# Substitutions in a minibinder against UreE

The target is urease accessory protein UreE from Rhizobium meliloti.

Target sequence: MPYRSTEVLSPGPGERAPLHRLTLTHEQRHLRRKLLHLENDDVVMLDLKEPVMLADGDLLVLEGGGHIEVKAAAEALYDIRARNPLHLMELAWHLGNRHLPAAVEEGRILIARDPVIRAMLEGLGATVDEVNEPFHPLHGAYHQHGHGDHYRHG

Starting binder: MREPVELTEEEEEEFIRLARAWLRRRTPEARRALAEFVARHMPAFAPFFDEDNEDADENLRESARYFIQEFEKRRRRRRRRR

Co-folded model of the target and the binder:
Amino acid sequence: MPYRSTEVLSPGPGERAPLHRLTLTHEQRHLRRKLLHLENDDVVMLDLKEPVMLADGDLLVLEGGGHIEVKAAAEALYDIRARNPLHLMELAWHLGNRHLPAAVEEGRILIARDPVIRAMLEGLGATVDEVNEPFHPLHGAYHQHGHGDHYRHG
Amino acid sequence: MREPVELTEEEEEEFIRLARAWLRRRTPEARRALAEFVARHMPAFAPFFDEDNEDADENLRESARYFIQEFEKRRRRRRRRR
């Protein structure tokens, strides 16, 4: 019989080992009511009042005890570096102006791969490398509670 | 604790028939029959299949596969008790 989860918690110190881990891409982490398939053929009924964006390490609390740990899947990304911090801010503005999901980190920006966007960034003086890493993009002000917004490209 | 599903043996067999029909052909009629059965006999799962849920079809497909397997396992256990 399936598990049921109605609560998500951030990870904390001293937490117990999860019963299972569930590896999801960033697109698969925007959820409200979803049947999640575990590696052992068990199923979790995730049943939340409002949509959430699950982060790496988040815990799906199971009714009856225990939890499922969410792991962010590695995704095909560009690692974007700039000459200096001001230049990185300028690159971030250009990406935001195009409504691209981006993970902004100290010293770099990550985006999904798109050759057109790569050409633009290199034309603006960025260093762009291909990486495979977990993706945790920032969301625009209109994205936080929207259900129909989606990441394309890529 | 797992979510309990309280079906009679006949209802389990009916679920298997409806789920297999839908998984095989994916017609709107088969989908409706399965969804209606779930709404009547497995109401905790009904909201997962609402048309306003963007994951509804994937949820229905995964639940169909899951419960076919579970109910067939129960059927084999009953046969062994004889």
């Amino acid at each position: 019989m399936p598990y049921r989860s109605t609560e998500v918690l951030s990870p904390g110190p001293g937490e117990r080992a999860p019963l299972h881990r569930l590896t999801l891409t960033h697109e698969q982490r925007h959820l409200r009511r979803k049947l999640l398939h575990l590696e052992n053929d068990d199923v979790v009924m995730l049943d939340l009042k409002e949509p959430v964006m699950l982060a790496d390490g988040d815990l799906l609390v199971l009714e009856g005890g225990g939890h499922i740990e969410v792991k962010a899947a590695a995704e095909a990304l560009y690692d974007i570096r700039a000459r200096n911090p001001l230049h990185l801010m300028e690159l971030a503005w250009h990406l935001g102006n195009r409504h691209l999901p981006a993970a902004v980190e100290e010293g770099r920006i990550l985006i999904a791969r798109d050759p057109v966007i790569r050409a633009m960034l290199e034309g603006l003086g960025a260093t762009v490398d291909e990486v495979n890493e977990p993706f945790h993009p920032l969301h625009g002000a209109y994205h936080q509670h929207g259900h129909g917004d989606h990441y394309r490209h890529g | 604790m797992r979510e309990p599903v309280e079906l009679t043996e006949e209802e389990e067999e009916e679920f298997i028939r409806l789920a297999r029909a839908w998984l095989r052909r994916r017609t709107p009629e088969a989908r409706r029959a399965l969804a209606e059965f779930v709404a009547r006999h497995m109401p905790a799962f009904a909201p997962f299949f609402d048309e306003d849920n963007e994951d509804a079809d994937e949820n229905l497909r995964e639940s169909a596969r899951y419960f076919i397997q579970e109910f067939e396992k129960r059927r084999r256990r009953r046969r062994r008790r004889r």

All structures and binding effects here are model predictions, and experiments might show otherwise.

## Glu3 to Val

What verdict would you give the binder's Glu3 to Val for predicted binding?

Prediction: Favourable; binding goes up, and this becomes the working design. Like glutamate, valine in this loop forms a backbone hydrogen bond with target Pro2 and rests against Pro2 and Met45. It also reaches target Arg4, while binder Arg2 leaves Pro2. A compact nonpolar side chain probably suits proline and methionine better than a carboxylate does.

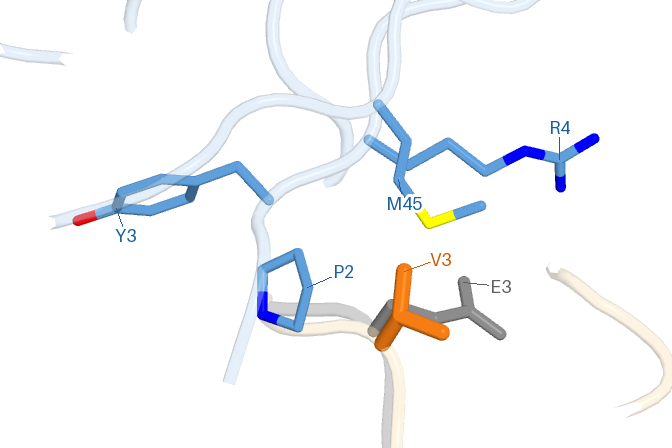
Binder Glu3 to Val, old side chain gray and new orange, with target Pro2, Tyr3, Arg4 and Met45 in blue. Here and below, any dashes link polar atoms that lie close in one sampled model; the text follows the consensus of the predictions, so the two can differ.

## Ala30 to Thr, Phe48 to Tyr, Glu62 to Thr

Is this set expected to enhance affinity, reduce it or leave it alone?

Prediction: Affinity-enhancing; all three carry forward. In helix 3, Tyr48 still lies against target Arg33, Lys34, Leu35, Met45 and Leu46, losing Asp47 but adding a hydrogen bond to Leu46's backbone. In helix 4, position 62 trades its hydrogen bond and packing with target His37 for contact with Leu35. Position 30 makes no lasting contact. Either interface change could explain the gain.

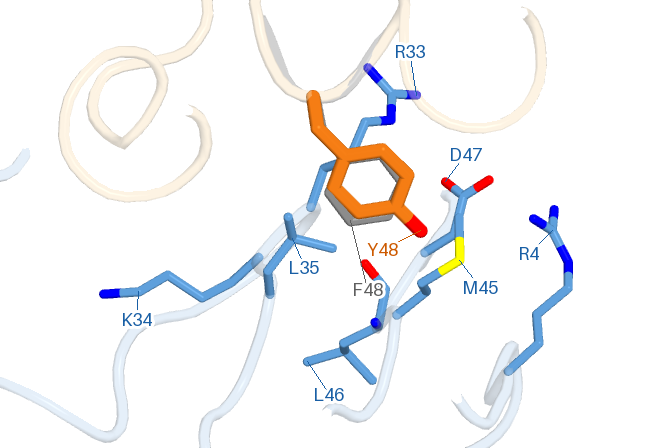
Binder Phe48 to Tyr, with target Arg33, Lys34, Leu35, Met45 and Leu46.

## Met1 to Gly, Glu58 to Asp

After these substitutions, does the modelled binder hold the target more or less avidly?

Prediction: Slightly more avidly, it seems; both are kept. In helix 4, the shorter Asp58 preserves the salt bridge to target Lys34 but loses the accompanying packing. Binder Gly1 only grazes target Glu63 here, where methionine made a backbone hydrogen bond. These contacts do not explain the gain.

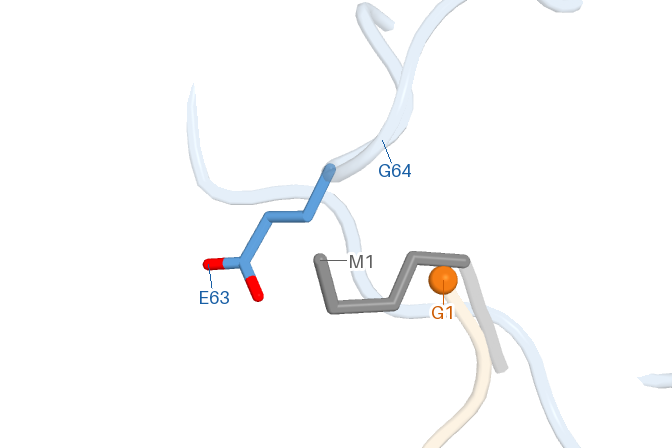
Binder Met1 to Gly, with target Glu63 and Gly64.

## Arg2 to Trp, Val5 to Leu, Ala44 to Phe, Thr62 to Ile

Suppose someone swapped in these four. Would you expect an upgrade for binding?

Prediction: No, a downgrade; the working design stands. In the binder's opening loop, Arg2 hydrogen-bonds to target Met1 and Tyr3 and forms a salt bridge with Asp42. Tryptophan instead meets target Pro2, Glu63 and Gly64, and binder Val3 loses its backbone bond. The other substituted positions keep their contacts, so a shifted loop is a plausible cause.

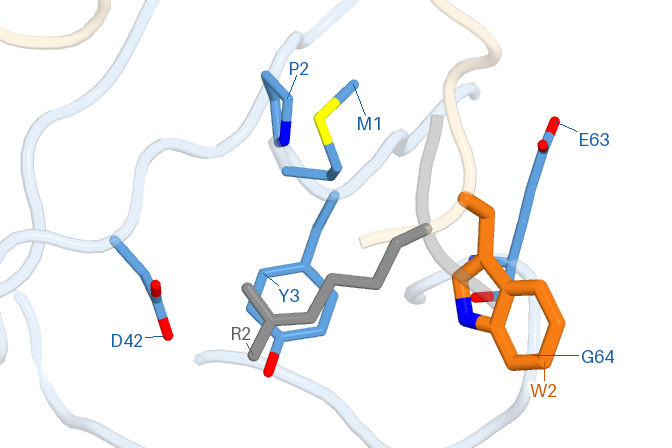
Binder Arg2 to Trp, with target Met1, Pro2, Tyr3, Asp42, Glu63 and Gly64.

## Val3 to Ile, Val5 to Trp, Phe45 to Lys, Asn59 to Met

Do these substitutions make a better predicted binder?

Prediction: No, a far worse one, and it is dropped. The binder can no longer be placed reliably. Previously, its Phe45 covered target Pro2, Leu35 and Met45, while its Asn59 hydrogen-bonded to the backbone of target Arg33 and Leu35. Lysine brings charge to that nonpolar patch, methionine lacks the bonding amide, and the larger loop residues might crowd the interface. Any could contribute.

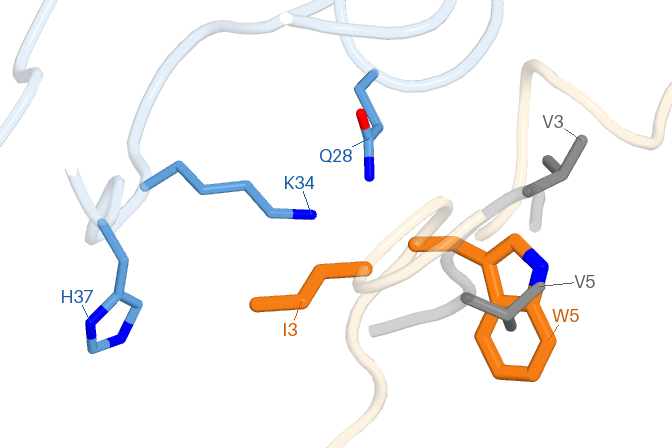
Binder Val3 to Ile and Val5 to Trp, the old binder overlaid on the new pose, with target Gln28, Lys34 and His37.

## Ala35 to Val, Ala44 to Gln, Ser63 to Ala, Lys73 to Arg

What is your verdict on this group for modelled binding?

Prediction: Favourable; binding rises, and all four join the working design. Before and after, binder positions 35 and 73 make no lasting contact, while 44 and 63 merely brush target Met45 and Leu35, respectively. Elsewhere, binder Val3 gains contact with target Pro2, Phe49 with target Leu35, and Glu70 with target Met1. The benefit may be indirect, perhaps through steadier helices, but no single substitution can be credited.

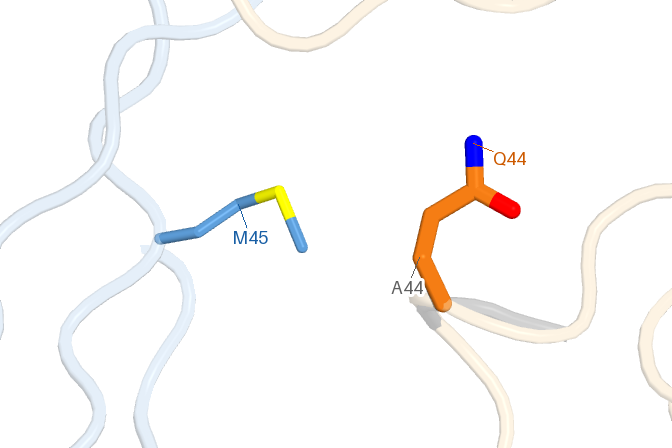
Binder Ala44 to Gln, with target Met45.

## Phe45 to Asp, Tyr48 to Glu, Glu54 to Gln

How would you categorise this set's predicted effect on affinity: enhancing, reducing or neutral?

Prediction: About neutral; it is not adopted. The binder, however, sits differently. The two rings had covered target Leu35 and Met45; now Asp45 lies near the like-charged target Glu90 and makes a backbone hydrogen bond to His94. Binder Glu48 skims target Trp93 and Asn97, and Gln54 skims target Tyr142. The tie therefore does not show that the original patch accepts acids.

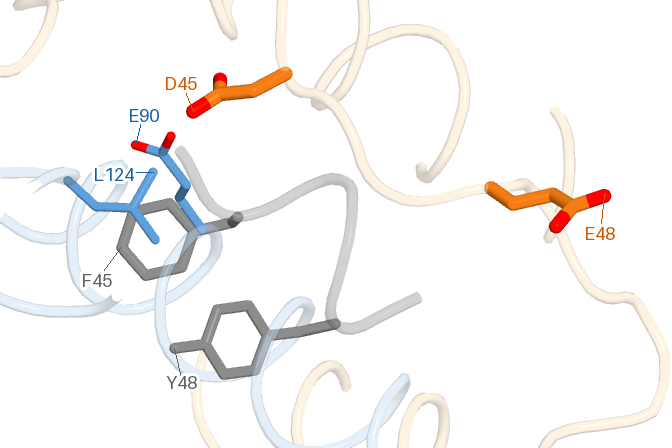
Binder Tyr48 to Glu and Phe45 to Asp, the old binder overlaid on the new pose, with target Glu90 and Leu124.

## Arg2 to His

After Arg2 to His, is modelled binding more or less avid?

Prediction: Apparently neither; binding looks unchanged, and arginine stays. Histidine loses the salt bridge to target Asp42 and the hydrogen bond to Met1, but still nestles against the target's first residues and bonds to Tyr3. Binder Glu54 gains hydrogen bonds to target His147. The salt bridge is either dispensable or compensated for.

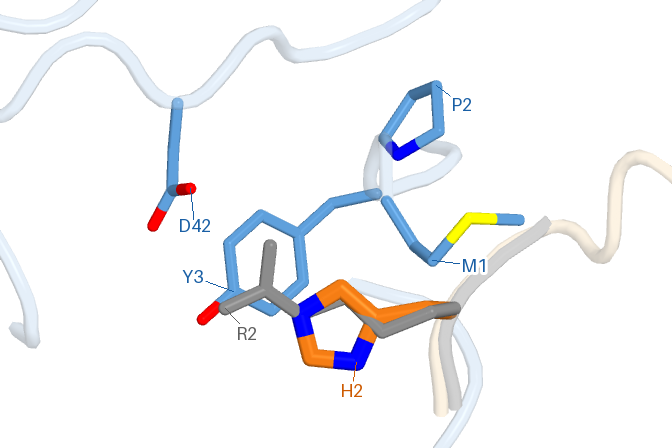
Binder Arg2 to His, with target Met1, Pro2, Tyr3 and Asp42.

## Tyr66 to Leu

Would swapping in Tyr66 to Leu upgrade predicted binding?

Prediction: No, more of a wash; tyrosine remains. From helix 4, leucine keeps contact with target Pro2 and Val43 but gives up Asp42 and Met1, including the hydrogen bond to Met1's backbone. Nonpolar packing may matter more here than the hydroxyl.

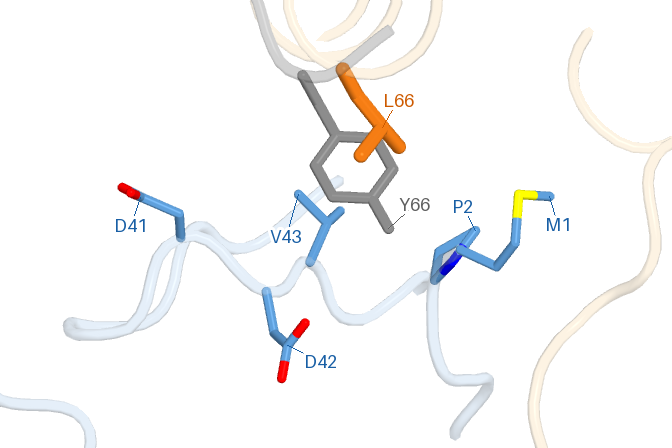
Binder Tyr66 to Leu, with target Met1, Pro2, Asp42 and Val43.

## Val3 to Asp, Phe45 to Met, Tyr66 to Asn

Is this trio expected to make a better binder?

Prediction: No, a far worse one; it is discarded. Binder Asp3 holds none of valine's contacts, position 45 now only brushes target Leu35 and Met45, and binder Arg2 loses its hydrogen bonds to target Met1 and Tyr3. Binder Asn66 keeps target Val43 and bonds to Asp41's backbone. All three substituted positions leave target Pro2, suggesting that their shared nonpolar cover matters.

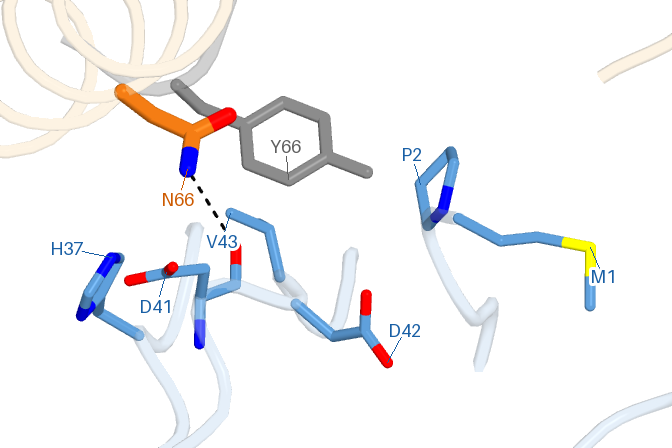
Binder Tyr66 to Asn, with target Met1, Pro2, Asp41, Asp42 and Val43.

## Gly1 to Gln, Arg2 to Glu, Tyr48 to Phe, Gln69 to His

What verdict do these four earn for predicted binding?

Prediction: Neutral; binding is essentially flat, and none is kept. Gln1 loses the backbone bond to target Glu63 that Gly1 makes in the current working design. Glu2 still touches target Met1 and Tyr3 without arginine's polar bonds, Phe48 keeps the ring contacts without the bond to target Leu46, and His69 loses a faint touch on target Asp41. These polar interactions appear expendable.

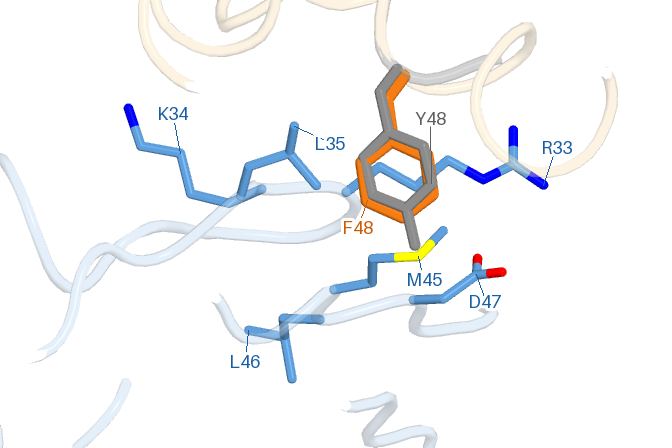
Binder Tyr48 to Phe, with target Arg33, Lys34, Leu35, Met45, Leu46 and Asp47.

## Arg2 to His, Glu36 to Asp, Glu54 to Pro

Would you class this set as raising, lowering or preserving computed affinity?

Prediction: Roughly preserving it; the working design stays. His2 again lies along the target's first three residues without the Asp42 salt bridge. Binder position 36, in helix 2, still has no lasting contact, while Pro54, in a loop, reaches target His147 with no evident net benefit.

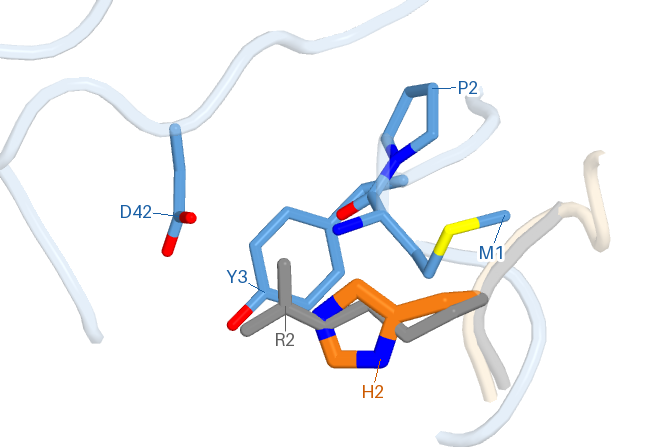
Binder Arg2 to His, with target Met1, Pro2, Tyr3 and Asp42.

## Arg2 to Trp, Glu54 to His, Arg74 to Ile

With these substitutions, should the modelled binder bind more or less avidly?

Prediction: Slightly less avidly, it seems, so they are set aside. Trp2 retains only target Met1, losing Tyr3 and Asp42. Binder His54 grazes target His147, and Ile74 loses a marginal touch on target Met1. Histidine and glutamate at position 2 both keep target Tyr3, so its loss may matter, though tryptophan is never tested alone.

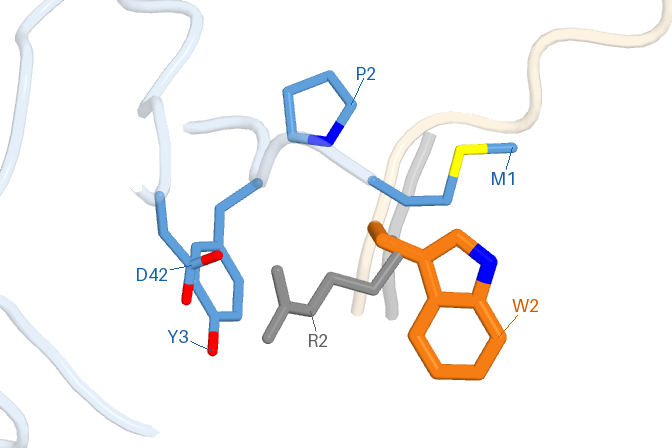
Binder Arg2 to Trp, with target Met1, Pro2, Tyr3 and Asp42.

## Arg2 to Pro, Val3 to Glu, Gln44 to Gly, Tyr48 to Phe

Suppose these four go in together. Is predicted binding upgraded?

Prediction: No, a slight downgrade, which is not kept. Binder Pro2 touches target Met1 and Tyr3 without polar bonds. Glu3 keeps its backbone bond but no longer presses against target Pro2 or Arg4. Phe48 lacks the bond to target Leu46, and Gly44, still scarcely in contact, could loosen helix 3. Undoing the valine that helped on its own probably contributes.

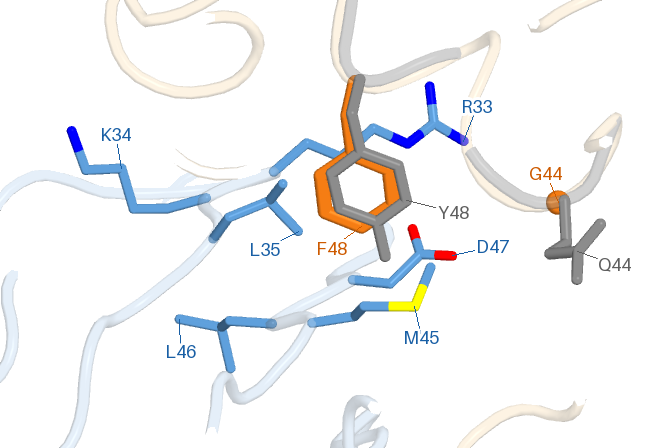
Binder Tyr48 to Phe and Gln44 to Gly, with target Arg33, Leu35, Met45 and Leu46.

## The final design and what UreE asks of a binder

The best design overall is the working design formed in the sixth trial, predicted to bind far better than the start.

Final binder: GRVPVELTEEEEEEFIRLARAWLRRRTPETRRALVEFVARHMPQFAPYFDEDNEDADDNLRTAARYFIQEFERRRRRRRRRR

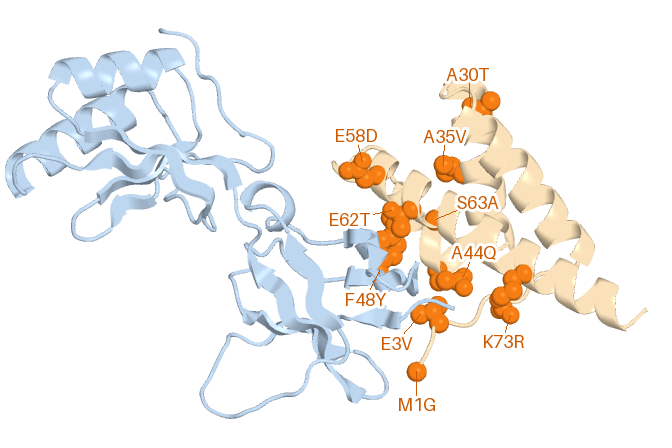
The final complex, target pale blue and binder pale orange, with side chains that differ from the start as orange spheres.

The predictions favour nonpolar cover over target Pro2, Leu35, Val43 and Met45. On the binder, that means valine at 3, the only gain isolated by a single substitution, phenylalanine at 45, an aromatic ring at 48, and tyrosine or leucine at 66, supported by Phe49, Thr62 and Phe67.

Around this core, the modelled interface uses binder amides, Asn53 and Asn59, to bond to the target backbone, and binder acids, Asp55 and Asp58, to pair with target Lys34, though none is tested alone. Binder position 2 accepts arginine, histidine and apparently glutamate, all lying against target Met1 and Tyr3.

With the caution that the evidence comes mostly from combined substitutions, the predictions argue against tryptophan at 2, acids at 3, charge at 45 if this site is to be kept, and giving up several nonpolar contacts with target Pro2 at once.